# Substitutions in a minibinder against a Cyclobacteriaceae cupin domain

An arginine at the very end of the target chain marked the binding site, together with a lysine-rich strand and a patch of hydrophobic side chains. The target was a cupin type-2 domain-containing protein from a Cyclobacteriaceae bacterium, possibly represented by just one domain, and the binder was a helical minibinder of 91 residues. All structures and changes in binding were computational predictions, and none was confirmed by measurement.

Target sequence: MAIRLITDVKSSDLNIKKIFKSDSCETLLFKLKKGEEIPNHVTQKKALLIMHKGKVVFHINTTDIELISGNTYEIPKDEVHNVKARADAIFFIVR

Starting binder sequence: RLEALFELFAEGGFTDEVRDEVRRIVADREIRRSPGFALFLVDLADRQPRGFAEIVADLPDDLLEDFVEDFGEEGDPDAARILREELARRQ

Here is the predicted structure of the unmutated complex.
Amino acid sequence: MAIRLITDVKSSDLNIKKIFKSDSCETLLFKLKKGEEIPNHVTQKKALLIMHKGKVVFHINTTDIELISGNTYEIPKDEVHNVKARADAIFFIVR
Amino acid sequence: RLEALFELFAEGGFTDEVRDEVRRIVADREIRRSPGFALFLVDLADRQPRGFAEIVADLPDDLLEDFVEDFGEEGDPDAARILREELARRQ
């Protein structure tokens, strides 16, 4: 499939899809409903979060960061963080 | 629960403790469909495909079918193959 609308990506029961993988990186698509969350965890590699749609609160250390469409955030490795959707949200993780 | 799973996996990889915790989560109809659990499975498939295959073999039919649809060949062909092979075994 060469060209794809993000809204056409099926997300019936799973909130996460790997939409691209190469030897050196991969891209995950996240679809969270309002109120859903990804609990505290660490990433093994630095990652780039790219907000496409909606609003999430990204919590790292003692800081809450609101992310909306067009915002990007670089997630450091080995730092505990969580993500909570304040509205239905679509974002990517490149890692 | 999911936070404990992530901690155990980060510490020791796919151990018996991780396997037991995953089974507990799969038994919980809400948590097994959560974004956190889906993320854990993506990470497991990447880092320890044999452990991923073990977990896939224990998934309920409905969850397995959803993963087969979501792990299309384009994004993660190795994980998709493991899922499709298990679904085929059940038919």

Binder helix 1 lay against target P39, N40 and H41. Helix 3 covered target I16, L28 and L32 and paired its aspartates with target K18, K21 and R95, while helix 5 and the following loop ran past target K10, L14 and K18. Each trial was built on the running best and compared with it, and only predicted improvements were carried forward.

## Trial 1: E69R

Predicted engagement of the target by the E69R variant was essentially unchanged. In binder helix 5, the glutamate had formed a salt bridge with target K10, whereas the arginine only grazed target D13. That bridge therefore appeared dispensable, and the starting design remained the running best.

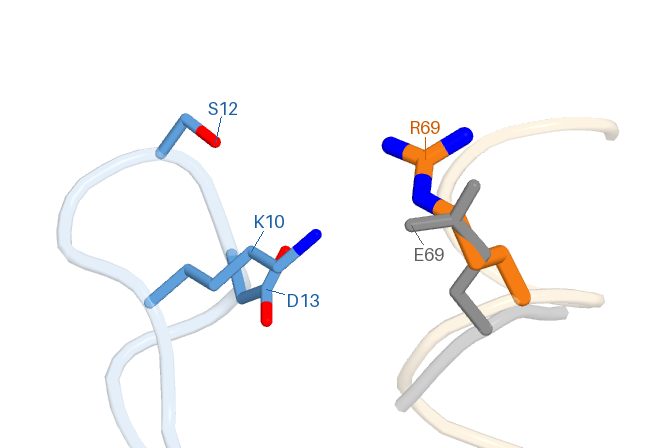
E69R near target K10, S12 and D13, with the old side chain gray, the new one orange and target residues blue. In every panel, a dashed line is a polar contact in that particular model; some don't hold up in repeat predictions, and the text doesn't count them.

## Trial 2: A10Y, P35S and D76E

Per the model, A10Y, P35S and D76E together probably impaired recognition of the target. Binder P35, in helix 3, had rested on target N15, L32 and E36; serine instead touched I16 and hydrogen-bonded to E36. Binder Y10 reached target V42, Q44 and D78, and E76 moved the loop's salt bridge from target K18 to K21. Losing the proline's nonpolar packing may have outweighed the gains, although no substitution was tested alone.

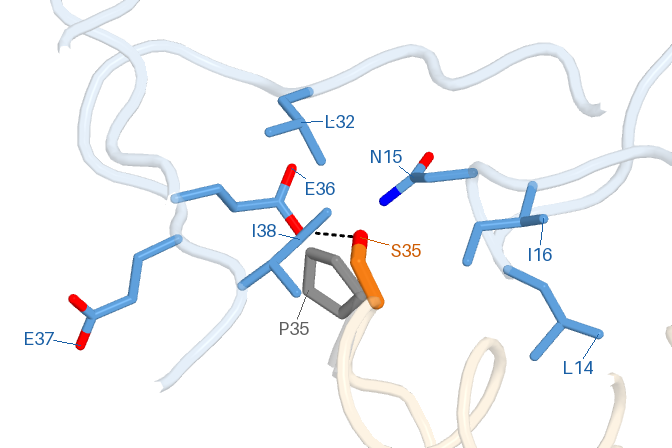
P35S among target N15, I16, L32 and E36.

## Trial 3: F6K

For the F6K variant, the interface with the target was predicted to bind far worse. This helix 1 position contacted target H41 with either side chain, and binder P35 lost its contact with target E36. A flexible, charged lysine was presumably a poor replacement for a flat aromatic ring against the histidine.

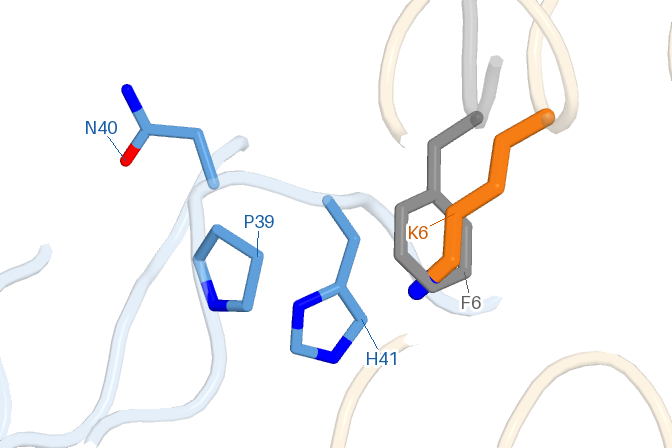
F6K beside target P39, N40 and H41.

## Trial 4: D66A, G75D and L83V

D66A, G75D and L83V rendered the binder neither clearly more nor less potent in the prediction. Alanine removed a negative charge near target D13 and packed on target L14. In the binder loop, D75 settled on target K18 and I19, which glycine had only brushed, while position 83 stayed clear of the target. These seemingly helpful contacts brought no net gain, and the set was not kept.

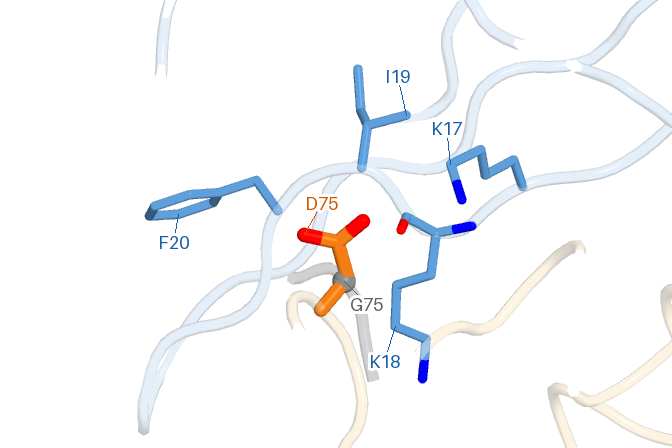
G75D alongside target K17, K18, I19 and F20.

## Trial 5: V42D and D46Y

Swapped into the running best, V42D and D46Y impaired predicted binding. Both lay in binder helix 3. V42 had packed on target L28, and D46 had formed salt bridges with target K18, K21 and R95. D42 took over the bridges to K18 and R95, but Y46 made no lasting contact. Moving the charge thus sacrificed hydrophobic packing and the K21 bridge, a plausible source of the decline.

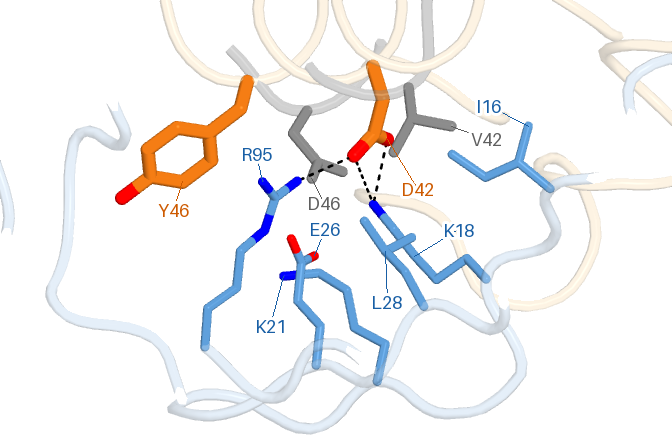
V42D and D46Y with target K18, K21, E26, L28 and R95.

## Trial 6: A10S, P35R and D70E

Predicted engagement by the A10S, P35R and D70E variant waned sharply. Its position on the target was too uncertain for new contacts to be read. Binder A10 had scarcely reached target Q44, D70 had leaned on target L14, and P35 had fitted against target N15, L32 and E36. A bulky arginine in place of the compact proline was a possible but unproven cause.

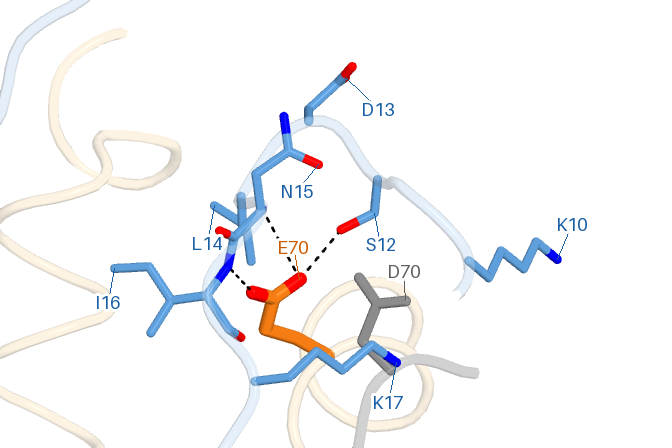
D70E in the vicinity of target S12, D13, L14 and K17.

## Trial 7: R33N and L39S

Per the model, R33N and L39S probably weakened recognition of the target. Binder R33, in the loop before helix 3, had formed a salt bridge with target D13 that neutral asparagine could not maintain. Binder L39 had packed on target H41, whereas serine merely skimmed target I16 and F30. Either the lost charge pair or the smaller, polar side chain on a hydrophobic surface could have been responsible.

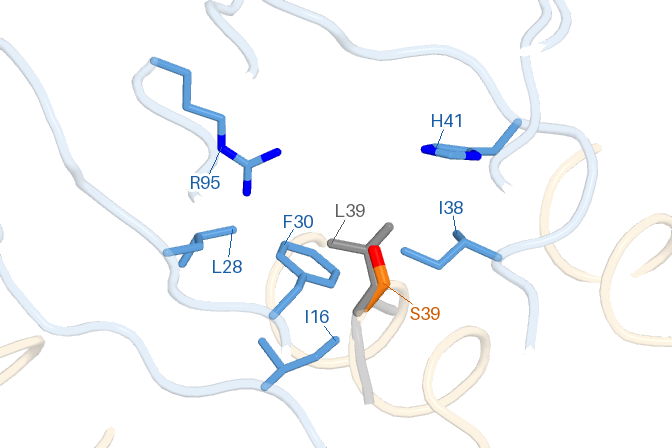
L39S facing target I16, F30 and H41.

## Trial 8: F71I and G75V

For the F71I and G75V variant, the interface was predicted to bind better. Binder V75 packed on target K18, I19 and F20, giving the loop a nonpolar surface where glycine had offered little. In helix 5, I71 lightly touched target K18, whereas phenylalanine had made no stable contact. Binder E69 also gained a backbone hydrogen bond to target K17, although E74 lost its bridge to target R4. A closer fit along the strand probably explained the gain, and both substitutions entered the running best.

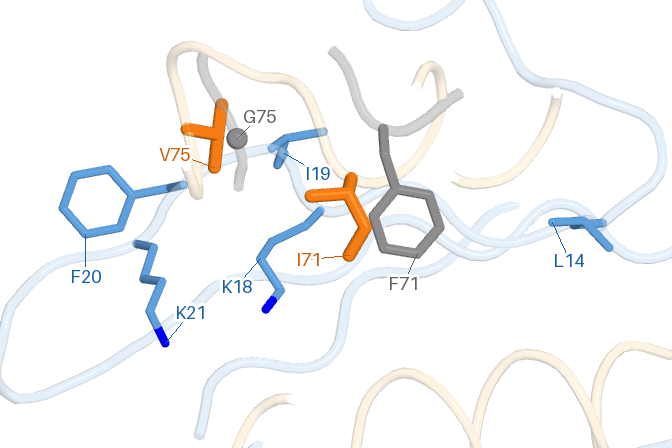
G75V and F71I with target K18, I19 and F20.

## Trial 9: E69R

E69R, now on the updated running best, rendered the binder more potent in the prediction. The arginine kept the backbone hydrogen bond to target K17 and added a salt bridge with target D13. Nearby, binder D70 gained a bridge to target K17, and I71 packed on target K18. The contrast with trial 1 suggested that F71I and G75V had positioned helix 5 to benefit from the arginine. E69R was carried forward.

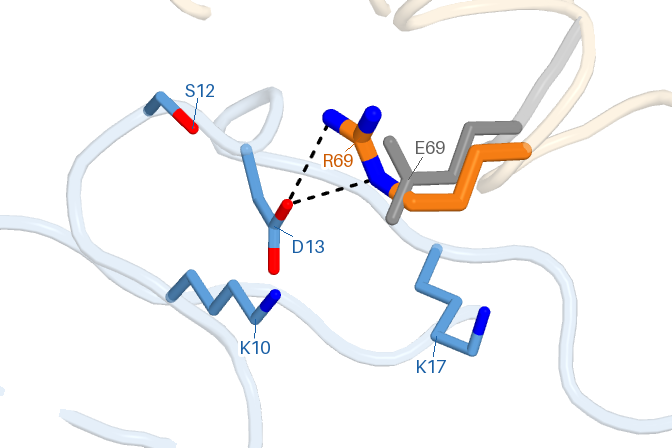
E69R near target K10, S12, D13 and K17.

## Trial 10: D43R

Swapped into the running best, D43R severely impaired predicted binding. The aspartate in binder helix 3 had formed a salt bridge with target R95. Arginine still touched R95 but set one positive charge against another, and the bridge from binder D70 to target K17 also disappeared. This lone substitution pointed to a strong preference for an acidic partner opposite R95.

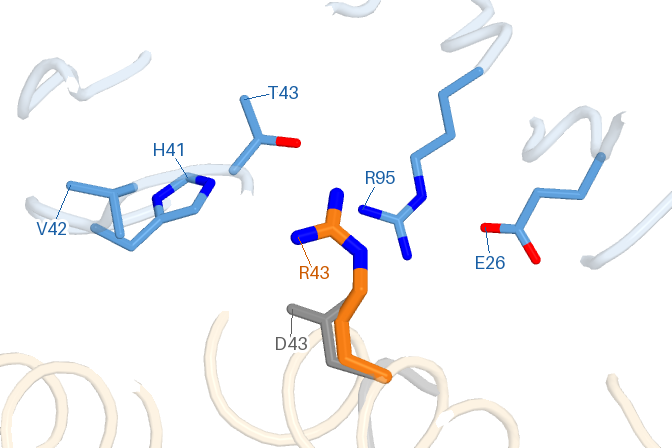
D43R with target E26, H41 and R95.

## Trial 11: P35M, L39Y and E73Y

Predicted engagement by the P35M, L39Y and E73Y variant fell steeply. Binder M35 spread onto target I16, F30 and I38, while Y39 added target L28, F30 and a hydrogen bond to R95. Loop position 73 stayed off the target. Binder A38 lost its hold on target I16, and E3 on target P39, so the larger side chains may have displaced helix 3 and its neighbours despite their own broader contacts.

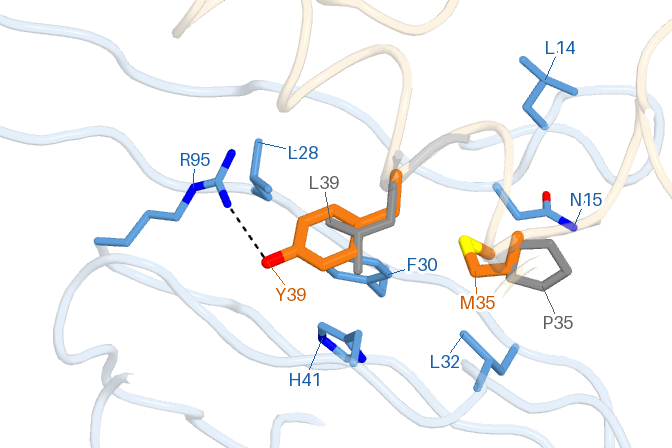
P35M and L39Y against target N15, L28, F30, L32, H41 and R95.

## Trial 12: G36H, L39F and D70N

Per the model, G36H, L39F and D70N probably impaired recognition to a large degree. Binder H36 packed on target P39, which binder L2 no longer reached. F39 extended the leucine's contacts with target I16 and H41 to L28, F30 and R95. N70 retained a backbone hydrogen bond with target K18 but lost the salt bridge to K17. Crowding around helix 3 and the missing charge were both plausible causes.

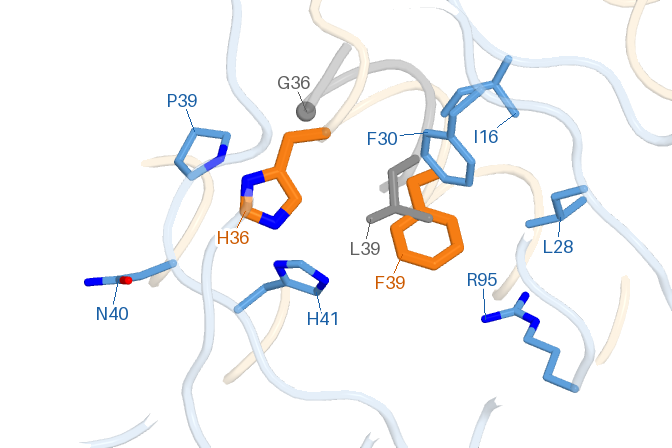
L39F and G36H with target I16, L28, F30, P39, H41 and R95.

## Trial 13: A10Q, F67W and R69G

For the A10Q, F67W and R69G variant, the modelled interface bound far worse. Binder Q10 reached target V42, but W67 lost the phenylalanine's packing on target L14, and G69 lost the arginine's links to target D13 and K17. Helix 5 appeared to have loosened from the target, perhaps helped by glycine's low helix propensity.

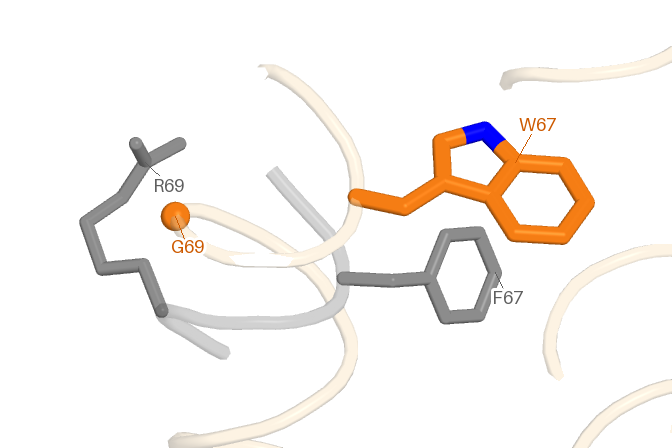
R69G and F67W, with the old binder laid onto the new pose and no target residue close enough to draw.

## Trial 14: V22I

V22I left the binder's predicted potency about the same. Neither valine nor isoleucine at this helix 2 position made a sustained contact with the target, so an extra methylene group presumably mattered little. The running best was retained.

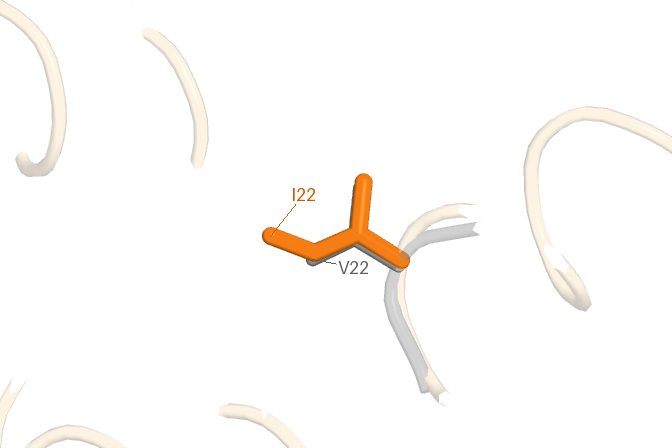
V22I, with no target residue close enough to draw.

## Trial 15: F6M and D76S

Swapped into the running best, F6M and D76S greatly reduced predicted binding. Binder M6 touched target P39 as well as H41 but, like the earlier lysine, lacked an aromatic ring. S76 gave up the loop's salt bridges to target K18 and K21, and binder D46 lost its bridge to target R95. The costs of removing the ring and the charge could not be separated.

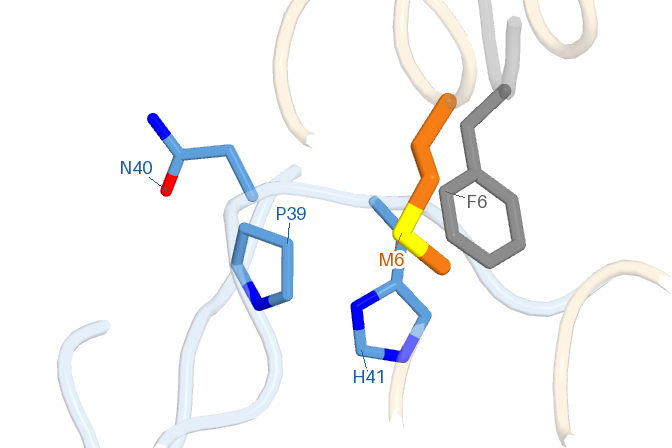
F6M beside target P39, N40 and H41.

## Trial 16: D70F

Predicted engagement by the D70F variant waned. The phenylalanine in binder helix 5 packed along target L14, I16, K17 and K18, but the aspartate's salt bridge to K17 and backbone hydrogen bond with K18 were gone. Binder I71 also slipped off target K18. Wider nonpolar contact apparently did not compensate for these polar links.

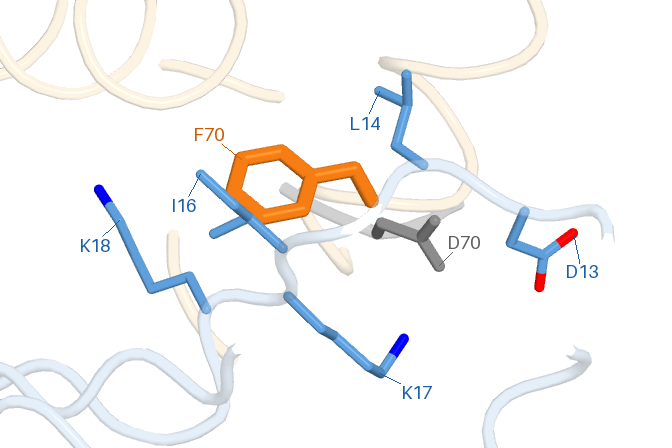
D70F along target L14, I16, K17 and K18.

## Trial 17: L39T and V42M

Per the model, L39T and V42M probably weakened recognition greatly. Binder T39 touched target I38 in place of I16 and H41. M42 kept target L28 and added I16 and a backbone hydrogen bond to R95, while binder D46 traded its bridge to target K18 for one to K45. Shrinking one side chain and lengthening the other may have shifted helix 3 unfavorably.

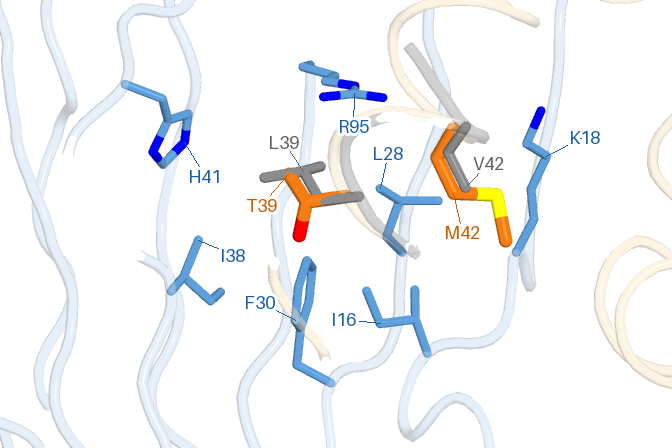
V42M and L39T with target I16, L28, I38, H41 and R95.

## Trial 18: E3R, D46E and R69A

For the E3R, D46E and R69A variant, the interface was predicted to bind much worse. Binder R3 still touched target N40 but lost the hydrogen bond to its backbone and the packing on P39. E46 bridged only to target K21, relinquishing K18 and R95, and A69 could not pair with target D13. The losses spanned three helices and could not be apportioned, but the longer acid appeared to fit the basic cluster less well.

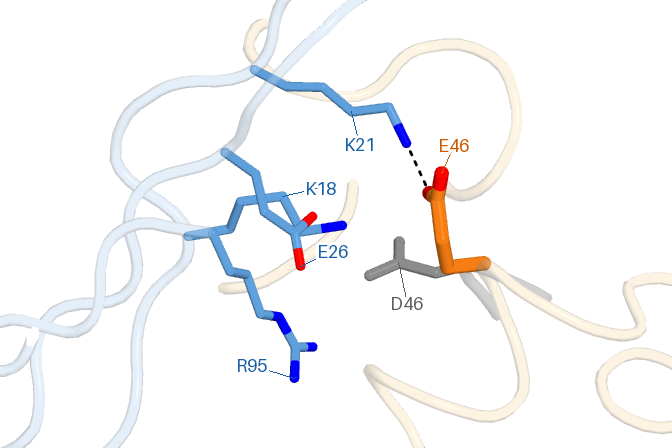
D46E among target K18, K21, E26 and R95.

## Trial 19: L2I, E3Q and R47F

L2I, E3Q and R47F rendered the binder more potent in the prediction. Binder I2 preserved the packing on target P39, and Q3 stayed on target N40 without the glutamate's hydrogen bond. In helix 3, R47 had touched only target Q44, whereas F47 also packed on K45 and R95. Replacing a positive charge with an aromatic ring beside these basic residues was a plausible source of the gain, though it was not isolated. All three substitutions were kept.

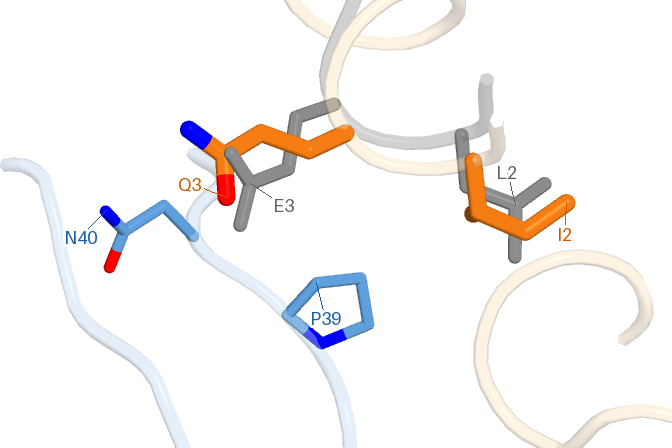
E3Q and L2I beside target P39 and N40.

## The resulting design

The design from trial 19 was the overall best, carrying L2I, E3Q, R47F, E69R, F71I and G75V. It was predicted to bind far better than the start, with a confidently modelled interface. In this model binder R69 rested on target S12, so its earlier bridge to D13 was not a constant feature.

Final binder sequence: RIQALFELFAEGGFTDEVRDEVRRIVADREIRRSPGFALFLVDLADFQPRGFAEIVADLPDDLLEDFVRDIGEEVDPDAARILREELARRQ

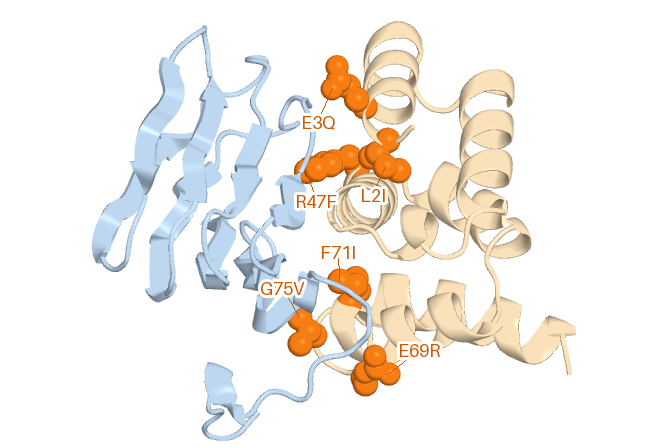
The whole final complex, with the target pale blue, the binder pale orange and side chains that differ from the start as orange spheres.

## What the predictions favored for this target

The predictions favored acidic side chains opposite the target's basic residues: binder D43 at R95, D46 at K18 and R95, D70 at K17, and D76 at K18 and K21. Lone substitutions supported D43 and D70, while the case for D46 and D76 rested on combined changes. Arginine suited binder positions 33 and 69, near target S12 and D13, although R69 helped only once I71 and V75 were present.

Nonpolar contacts carried much of the remaining interface. The best model placed aromatic rings at binder position 6 against target H41, at 47 against Q44, K45 and R95, and at 67 against L14. Branched aliphatic residues at binder 71 and 75 lined the target strand from I16 to F20. Compact P35, L39 and V42 suited the patch around target I16, L28 and L32, and every combination that altered them fared worse.

The predictions argued against a positive charge at binder 43 or 6, against removing the acids facing the target's lysines, and against filling the helix 3 face with larger side chains simply to add contact.